# Interface changes in a minibinder against a bacterial ASCH domain-containing protein

The target was a bacterial ASCH domain-containing protein.

Target sequence: MVDFEIDKGWDNNMNHLAIMNKKKKFIEMILSGEKTIESRWYVNKISPWNKIRKGETVWFKDSGEKVTAKAKVSNVIQFDNLTPSKILEILKLYGKEIGFKEDKYEEWIKSCSNKHYCILVFLSNPKSVEPFEIDKTGFGISSAWISIENINKLRK

Starting binder: QLSESDIKFNRQIGIAAVAKAKGVSNDEVIELFNMVKGFSPEKFQEALEKMKKADTFEEKKKIAEEVAQ

A model of the two together, with the target as the first chain:
Amino acid sequence: MVDFEIDKGWDNNMNHLAIMNKKKKFIEMILSGEKTIESRWYVNKISPWNKIRKGETVWFKDSGEKVTAKAKVSNVIQFDNLTPSKILEILKLYGKEIGFKEDKYEEWIKSCSNKHYCILVFLSNPKSVEPFEIDKTGFGISSAWISIENINKLRK
Amino acid sequence: QLSESDIKFNRQIGIAAVAKAKGVSNDEVIELFNMVKGFSPEKFQEALEKMKKADTFEEKKKIAEEVAQ
Repeated sequence: MVDFEIDKGWDNNMNHLAIMNKKKKFIEMILSGEKTIESRWYVNKISPWNKIRKGETVWFKDSGEKVTAKAKVSNVIQFDNLTPSKILEILKLYGKEIGFKEDKYEEWIKSCSNKHYCILVFLSNPKSVEPFEIDKTGFGISSAWISIENINKLRK
Repeated sequence: QLSESDIKFNRQIGIAAVAKAKGVSNDEVIELFNMVKGFSPEKFQEALEKMKKADTFEEKKKIAEEVAQ
């Protein structure tokens, strides 16, 4: 057995797994520094609402792929009671850092018409990691965000 | 006219805009409120009151940029 030190998050409470849309190439943008904010938009208050804090680690994978990157949480902003006009204000301020193009804001706002909650997760120290597979057994089939104390418990 | 949720949102956006303009975190904007004389409690409250009355993002952004100077 190879005595291999598994890459660990910055040790500060929780770790998070963010599952990304592969077609958007957001992980590449995170690693390049072009995308410095991960946004999550919800109908209801669900994880990681009130469960993600500065200093914690977010691990990134594209859907159907291995985990390939991590970053440190440098700040979190949570918005509630969102309306389309409030979403537009968020995008005007942060849309570039989120990785959204201005010509796509209207399309995004329409897709979020019933989403009243947004979490902005600010990222620092983005790094590639040695790829590893995830076992999501016990977490909802459609879960795109998992919070866990030890990311190694999700390794296959 | 303005709901509690609108006031809360305007405050969040205002703090965020100042933080971005100064290149600091939102928490640092709050700390600057307490520690740096150029960011007095009165100036901060004045900016928030203007933002409560602002109808557009562009108006709020201008207010934030003025405070950041």

All structures and effects on binding were predicted by computer, and none was measured.

## The binder's first helix and its surroundings

The first variant combined Asp27Asn/Asn34Asp/Lys60Met, in binder helices 2 and 4, where none of the original residues touched the target consistently. It was predicted to bind more tightly and became the baseline, the design on which further changes were made. The new residues formed no lasting contacts either, so the interface offered no explanation for the gain.

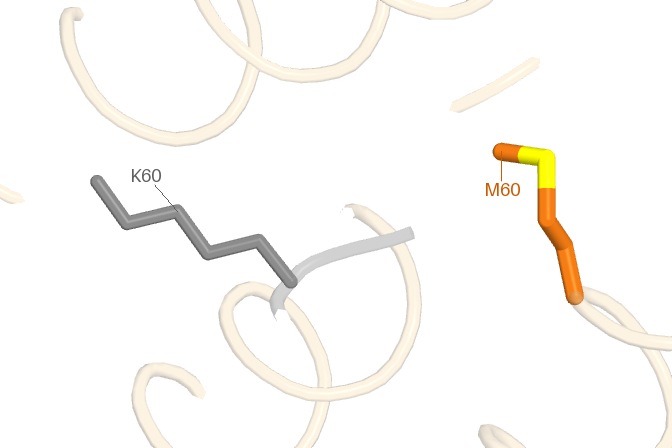
Lys60Met, with the old side chain gray and the new one orange; target residues, blue in close-ups, are too distant to appear. These views use one predicted model apiece and draw its polar contacts as dashes; the discussion ignores those that don't recur across predictions.

Phe9Asn/Gln12Val/Ile13Arg altered binder helix 1. Phe9 had packed against target Phe79, Lys86, Glu89 and Ile90, and Ile13 against target Phe79, Ile90 and Leu93. Gln12 had touched target Phe79 and hydrogen-bonded to the backbone of target Gln78. Predicted binding was far weaker, and no reliable complex emerged. Polar and charged groups probably suited this largely hydrophobic patch poorly.

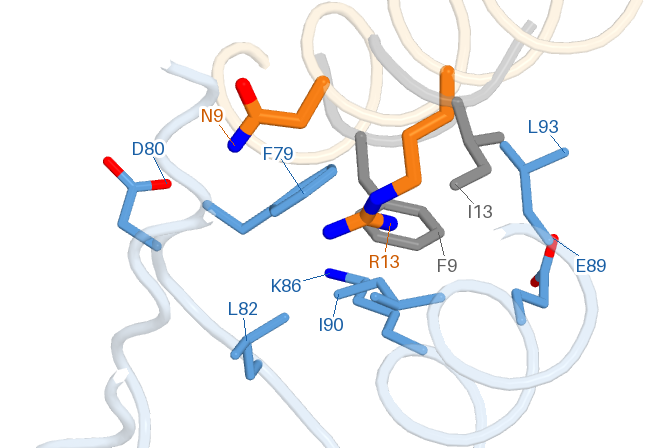
Phe9Asn and Ile13Arg, overlaid on the baseline pose near target Phe79, Ile90 and Leu93.

In Lys8Ile/Ala16Tyr/Asn26Glu, Lys8 had formed a salt bridge with target Asp80, Ala16 had rested on target Tyr94, and Asn26 had grazed target Asn75 and Ile77. The changes were predicted to impair binding severely. Ile8 made no lasting contact, whereas Tyr16 reached target Ile77 and Tyr94, and Glu26 met target Phe122. Binder Ile13, however, lost target Ile90 and Leu93, and binder Gln12 lost its hydrogen bond. The bulky tyrosine may have displaced the helix, although it was not tested alone.

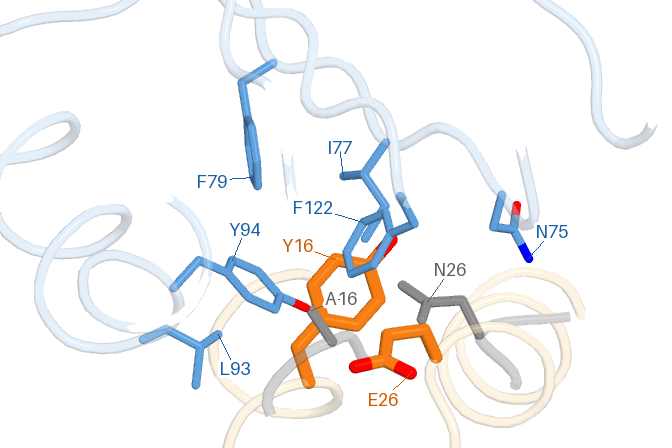
Ala16Tyr and Asn26Glu with target Ile77, Tyr94 and Phe122.

Arg11Asn/Ala21Pro/Phe33Tyr replaced binder residues with no persistent target partners. The combination was predicted to improve binding and was carried forward. The new side chains also stayed off the target, but binder Lys20 gained packing against target Tyr94, and binder Asn26 engaged target Glu97 and Phe122. Some contacts disappeared, including the salt bridge from binder Lys8. Proline may have stiffened the loop between helices 1 and 2, though its contribution was not isolated.

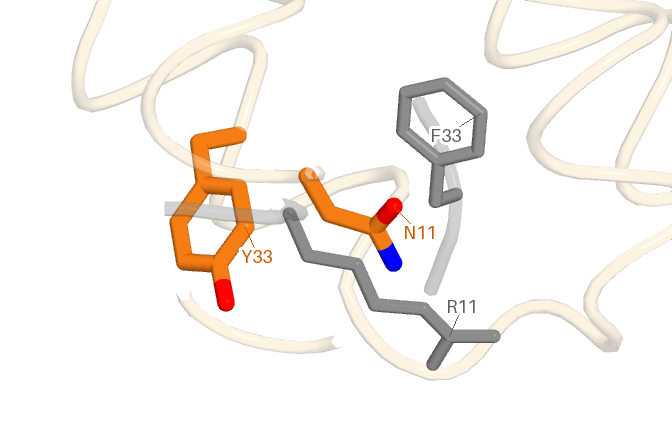
Arg11Asn and Phe33Tyr, with no target residue near enough to draw.

## The patch around target Phe79 and its rim

Ser5Ala/Phe9Lys/Asn27Ser changed the binder's ring on the Phe79 patch, along with Ser5, which lay against target Asn81, and Asn27, which by now hydrogen-bonded to target Asn75. This variant was predicted to bind much more weakly and could not be placed with confidence. A lysine among hydrophobic residues and beside target Lys86 was a plausible cause.

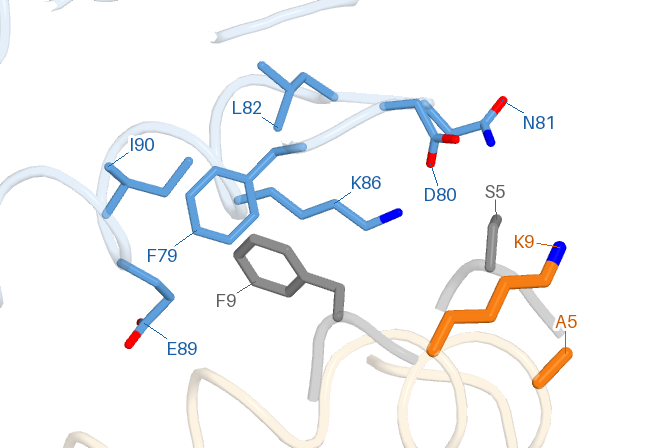
Phe9Lys and Ser5Ala, overlaid on the baseline pose near target Phe79, Asn81 and Lys86.

Before Phe9Ile/Gln12Thr/Ile30Val, binder Phe9 and Gln12 had both touched target Phe79, while Ile30 had covered target Asn75, Ile77 and Phe122. Predicted binding was greatly impaired, and the binding mode was uncertain. Keeping position 9 hydrophobic was not enough here, perhaps because a branched side chain could not reproduce the ring's broad, flat surface.

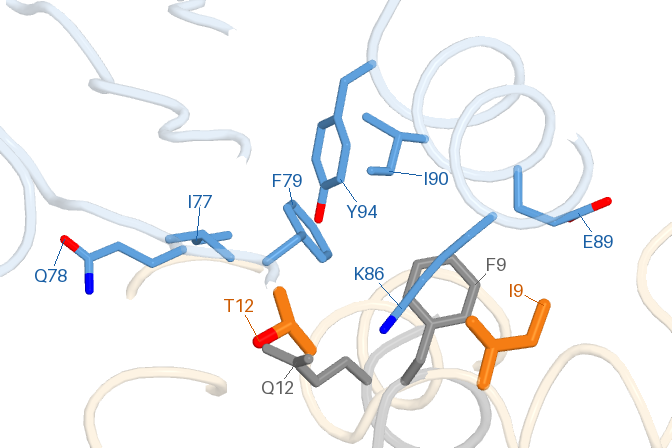
Phe9Ile and Gln12Thr with target Gln78, Phe79 and Ile90.

Ser5Val/Lys20Tyr/Asn27Leu replaced the binder's partners for target Asn81 and Asn75, together with Lys20, which packed against target Tyr94 and paired with target Glu97. The variant was predicted to bind far more weakly, with no dependable pose. Because binder Phe9 was retained, the result suggested that the polar rim mattered too: the new side chains could preserve neither the salt bridge nor the hydrogen bond.

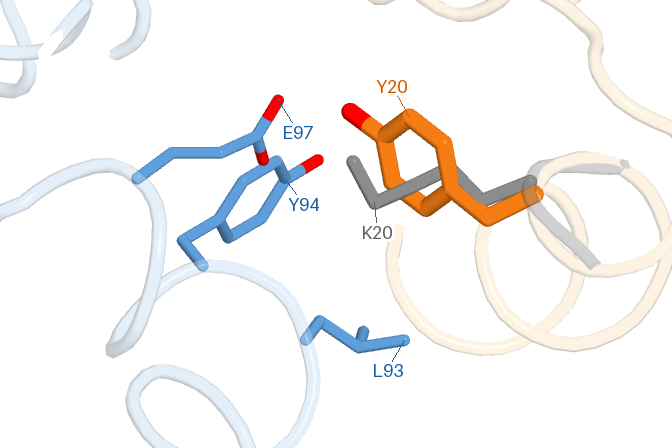
Lys20Tyr, overlaid on the baseline pose near target Leu93, Tyr94 and Glu97.

With Ser5Arg/Phe9Val/Gln12Met, the affected contacts were those to target Asn81 and the Phe79 patch. The changes were predicted to impair binding sharply and left the complex poorly defined. Valine was probably too small to fill the ring's place, and it also favors helices less.

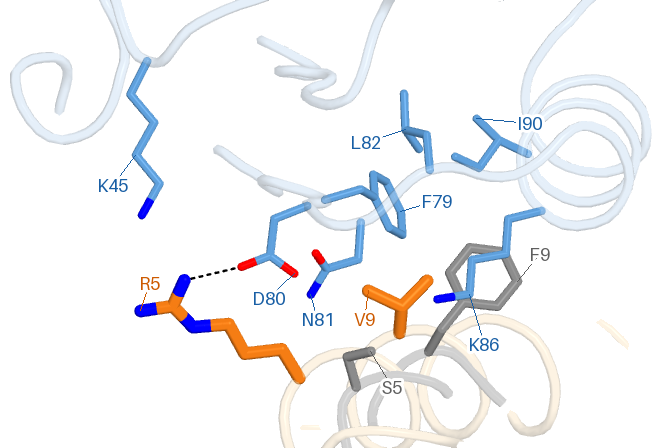
Phe9Val and Ser5Arg with target Phe79, Asp80, Asn81 and Ile90.

Ile13Arg was then tested alone, at a binder position that touched target Phe79, Glu89 and Leu93 in this baseline. Much weaker binding was predicted. Arginine formed a salt bridge with target Glu89 and still met target Leu93, but neither it nor binder Gln12 packed against target Phe79. The new charge pair apparently could not repay the loss of hydrophobic packing.

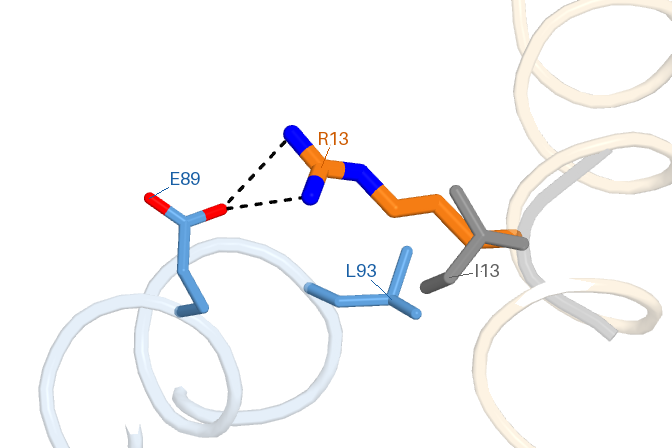
Ile13Arg with target Glu89 and Leu93, the old binder overlaid on the new pose.

Phe9Trp/Ile13His/Ile30Lys exchanged both hydrophobic binder residues on target Phe79, plus the isoleucine over target Asn75, Ile77 and Phe122. The set was predicted to impair binding heavily, and no convincing arrangement was found. Tryptophan may have been too large, or histidine too polar, but their effects could not be separated from that of the lysine.

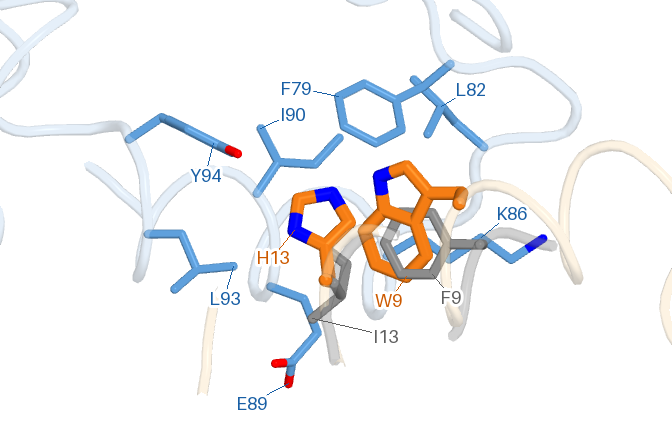
Phe9Trp and Ile13His, overlaid on the baseline pose near target Phe79, Ile90 and Leu93.

## The target's Asn75 strand and neighboring helix

Pro21Ala/Asn27His/Tyr33Phe restored two starting residues at positions without target contacts and replaced the asparagine bonded to target Asn75. The variant was predicted to bind far more weakly. Yet His27 kept that hydrogen bond, and binder Ser5 gained others to target Asp80 and Asn81, so the contacts did not explain the loss. Pro21 or Tyr33 may have supported the binder's shape, or histidine may have fitted less well.

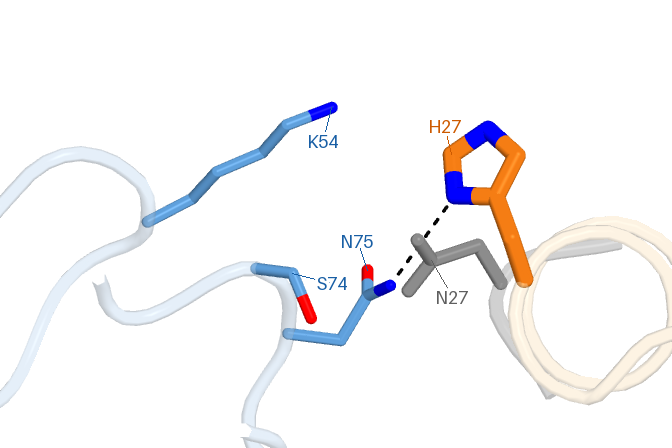
Asn27His with target Lys54, Ser74 and Asn75.

In Phe9Tyr/Ala17Val/Lys20Met, the old binder residues had respectively covered the Phe79 patch, brushed target Leu93, and engaged target Tyr94 and Glu97. A large loss of binding was predicted, without a trustworthy pose. Burial of the tyrosine hydroxyl, crowding by valine and removal of the lysine's charge were all possible causes.

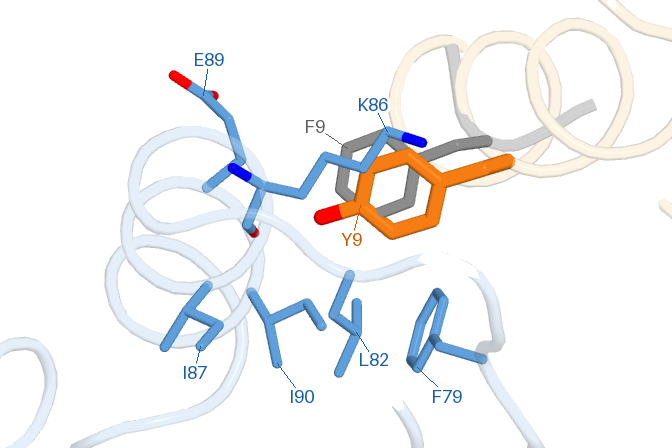
Phe9Tyr, overlaid on the baseline pose near target Phe79, Lys86 and Ile90.

The single change Ile30Asn made polar a binder position that lay against target Asn75, Ile77 and Phe122. Predicted binding was essentially unchanged, and the baseline kept isoleucine. Asn30 touched and hydrogen-bonded to target Asn75, and binder Lys8 regained its salt bridge to target Asp80, while binder Asn26 and Asn27 lost their hydrogen bonds. These gains and losses seemed to balance.

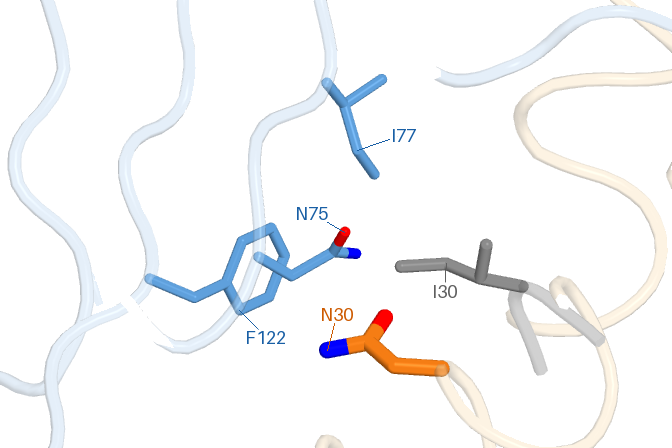
Ile30Asn with target Asn75, Ile77 and Phe122.

Ser5Asn/Ile13Leu/Lys20Leu spanned binder helix 1, affecting contacts with target Asn81 at one end, Phe79, Glu89 and Leu93 in the middle, and Tyr94 and Glu97 at the other. It was predicted to bind much more weakly, and its placement was unresolved. Leucine at position 20 could not form the salt bridge, and at position 13 its different branching may have disturbed the fit.

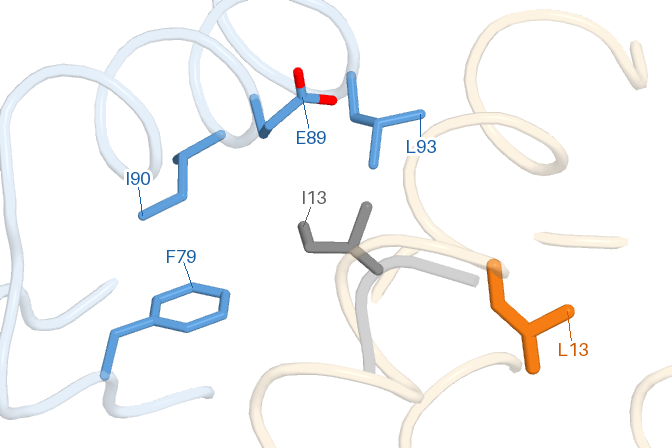
Ile13Leu, overlaid on the baseline pose near target Phe79, Glu89 and Leu93.

Phe9Glu/Ala16Tyr/Lys20Gln replaced the ring on target Phe79, an alanine in light contact with target Leu93 and Tyr94, and the lysine paired with target Glu97. These changes were predicted to impair binding greatly and yielded no reliable structure of the complex. A carboxylate among hydrophobic residues and near target Glu89 was probably costly, as the added bulk and lost charge may also have been.

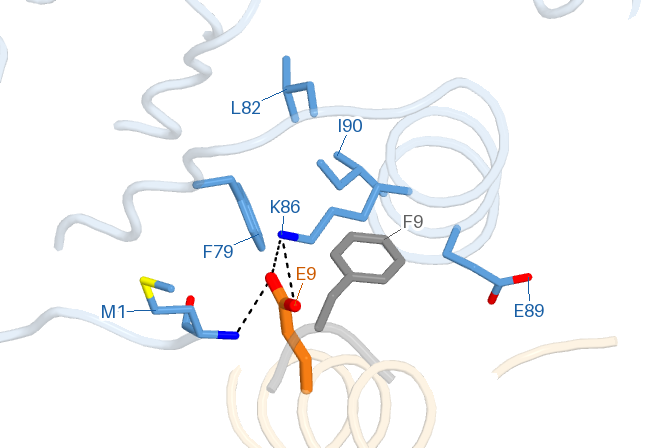
Phe9Glu with target Phe79, Lys86, Glu89 and Ile90.

## The edges of the interface

Before Asp6Asn/Phe9Asn/Asn26Gly, binder Asp6 had formed a salt bridge with target Lys86, next to binder Phe9 on the hydrophobic patch. Asn26 had hydrogen-bonded to target Glu97 and touched target Phe122. The prediction was for far weaker binding, with the pose in doubt. Losing a charge, a ring and a hydrogen-bonding side chain together probably weakened several parts of the interface.

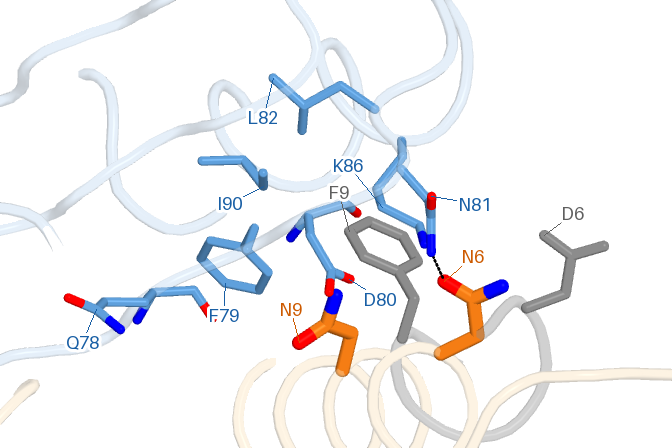
Phe9Asn and Asp6Asn with target Phe79, Lys86 and Ile90.

Gly14Ala added a methyl group at a site in binder helix 1 with no lasting target contact. The variant was predicted to bind more tightly and became the baseline. Ala14 itself stayed off the target, but binder Ser5 gained hydrogen bonds to target Asp80 and Asn81, and binder Ala16 settled against target Leu93, while binder Gln12 left target Phe79. Alanine favors helices more than glycine does, so it probably steadied the main binding helix.

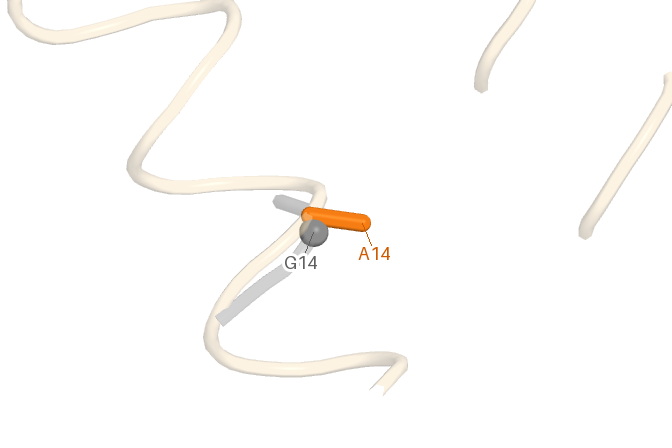
Gly14Ala, with no target residue near enough to draw.

Asn27Asp/Asp34Asn/Met60Lys reversed the first variant's changes. Of the replaced residues, only Asn27 had contacted the target, through hydrogen bonds to Ser74 and Asn75. The variant was predicted to bind about as tightly as the baseline and was not adopted. Asp27 kept those bonds, and binder Ile13 picked up target Glu89. The early changes thus appeared dispensable in this background.

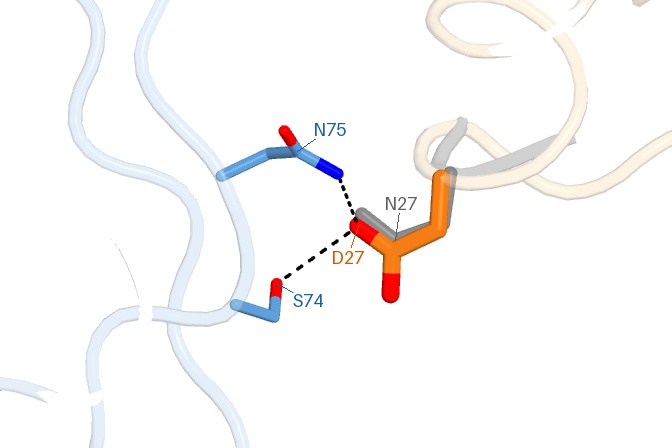
Asn27Asp with target Ser74 and Asn75.

## The whole interface

The best design carried Arg11Asn/Gly14Ala/Ala21Pro/Asp27Asn/Phe33Tyr/Asn34Asp/Lys60Met. It was predicted to bind far more tightly than the starting binder, with a confidently modelled interface.

Final binder: QLSESDIKFNNQIAIAAVAKPKGVSNNEVIELYDMVKGFSPEKFQEALEKMKKADTFEEMKKIAEEVAQ

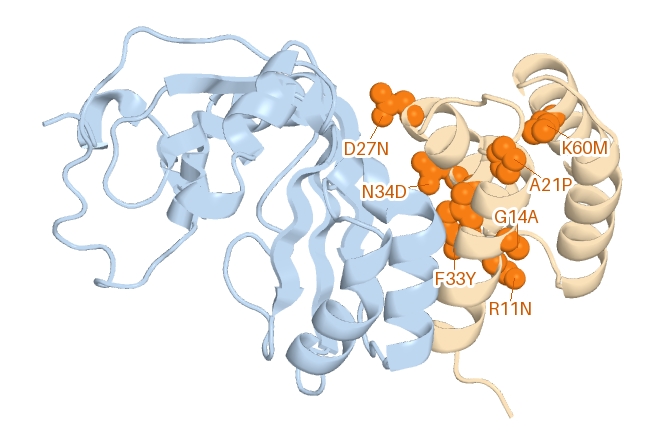
The final complex, with the target pale blue, the binder pale orange and the changed side chains as orange spheres.

The predictions favored a hydrophobic center on binder helix 1, with Phe9 against target Phe79, Lys86, Glu89 and Ile90, and Ile13 and a small Ala16 against target Leu93. Charge pairs flanked it: binder Asp6 with target Lys86, and binder Lys20 with target Glu97. Short polar side chains suited the rim, where binder Ser5 bonded to target Asp80 and Asn81, Asn26 to target Glu97, and Asn27 or Asp27 to target Ser74 and Asn75. Binder position 30 accepted isoleucine or asparagine.

The predictions disfavored trading packing at binder position 13 for a salt bridge. They also disfavored every variant that replaced binder Phe9 or Lys20 or put tyrosine at position 16, although those changes always came with others. All predicted gains arose at positions that had no lasting target contact when changed, which favored preserving the binding face and adjusting the scaffold behind it, most clearly with alanine in place of the helical glycine at position 14.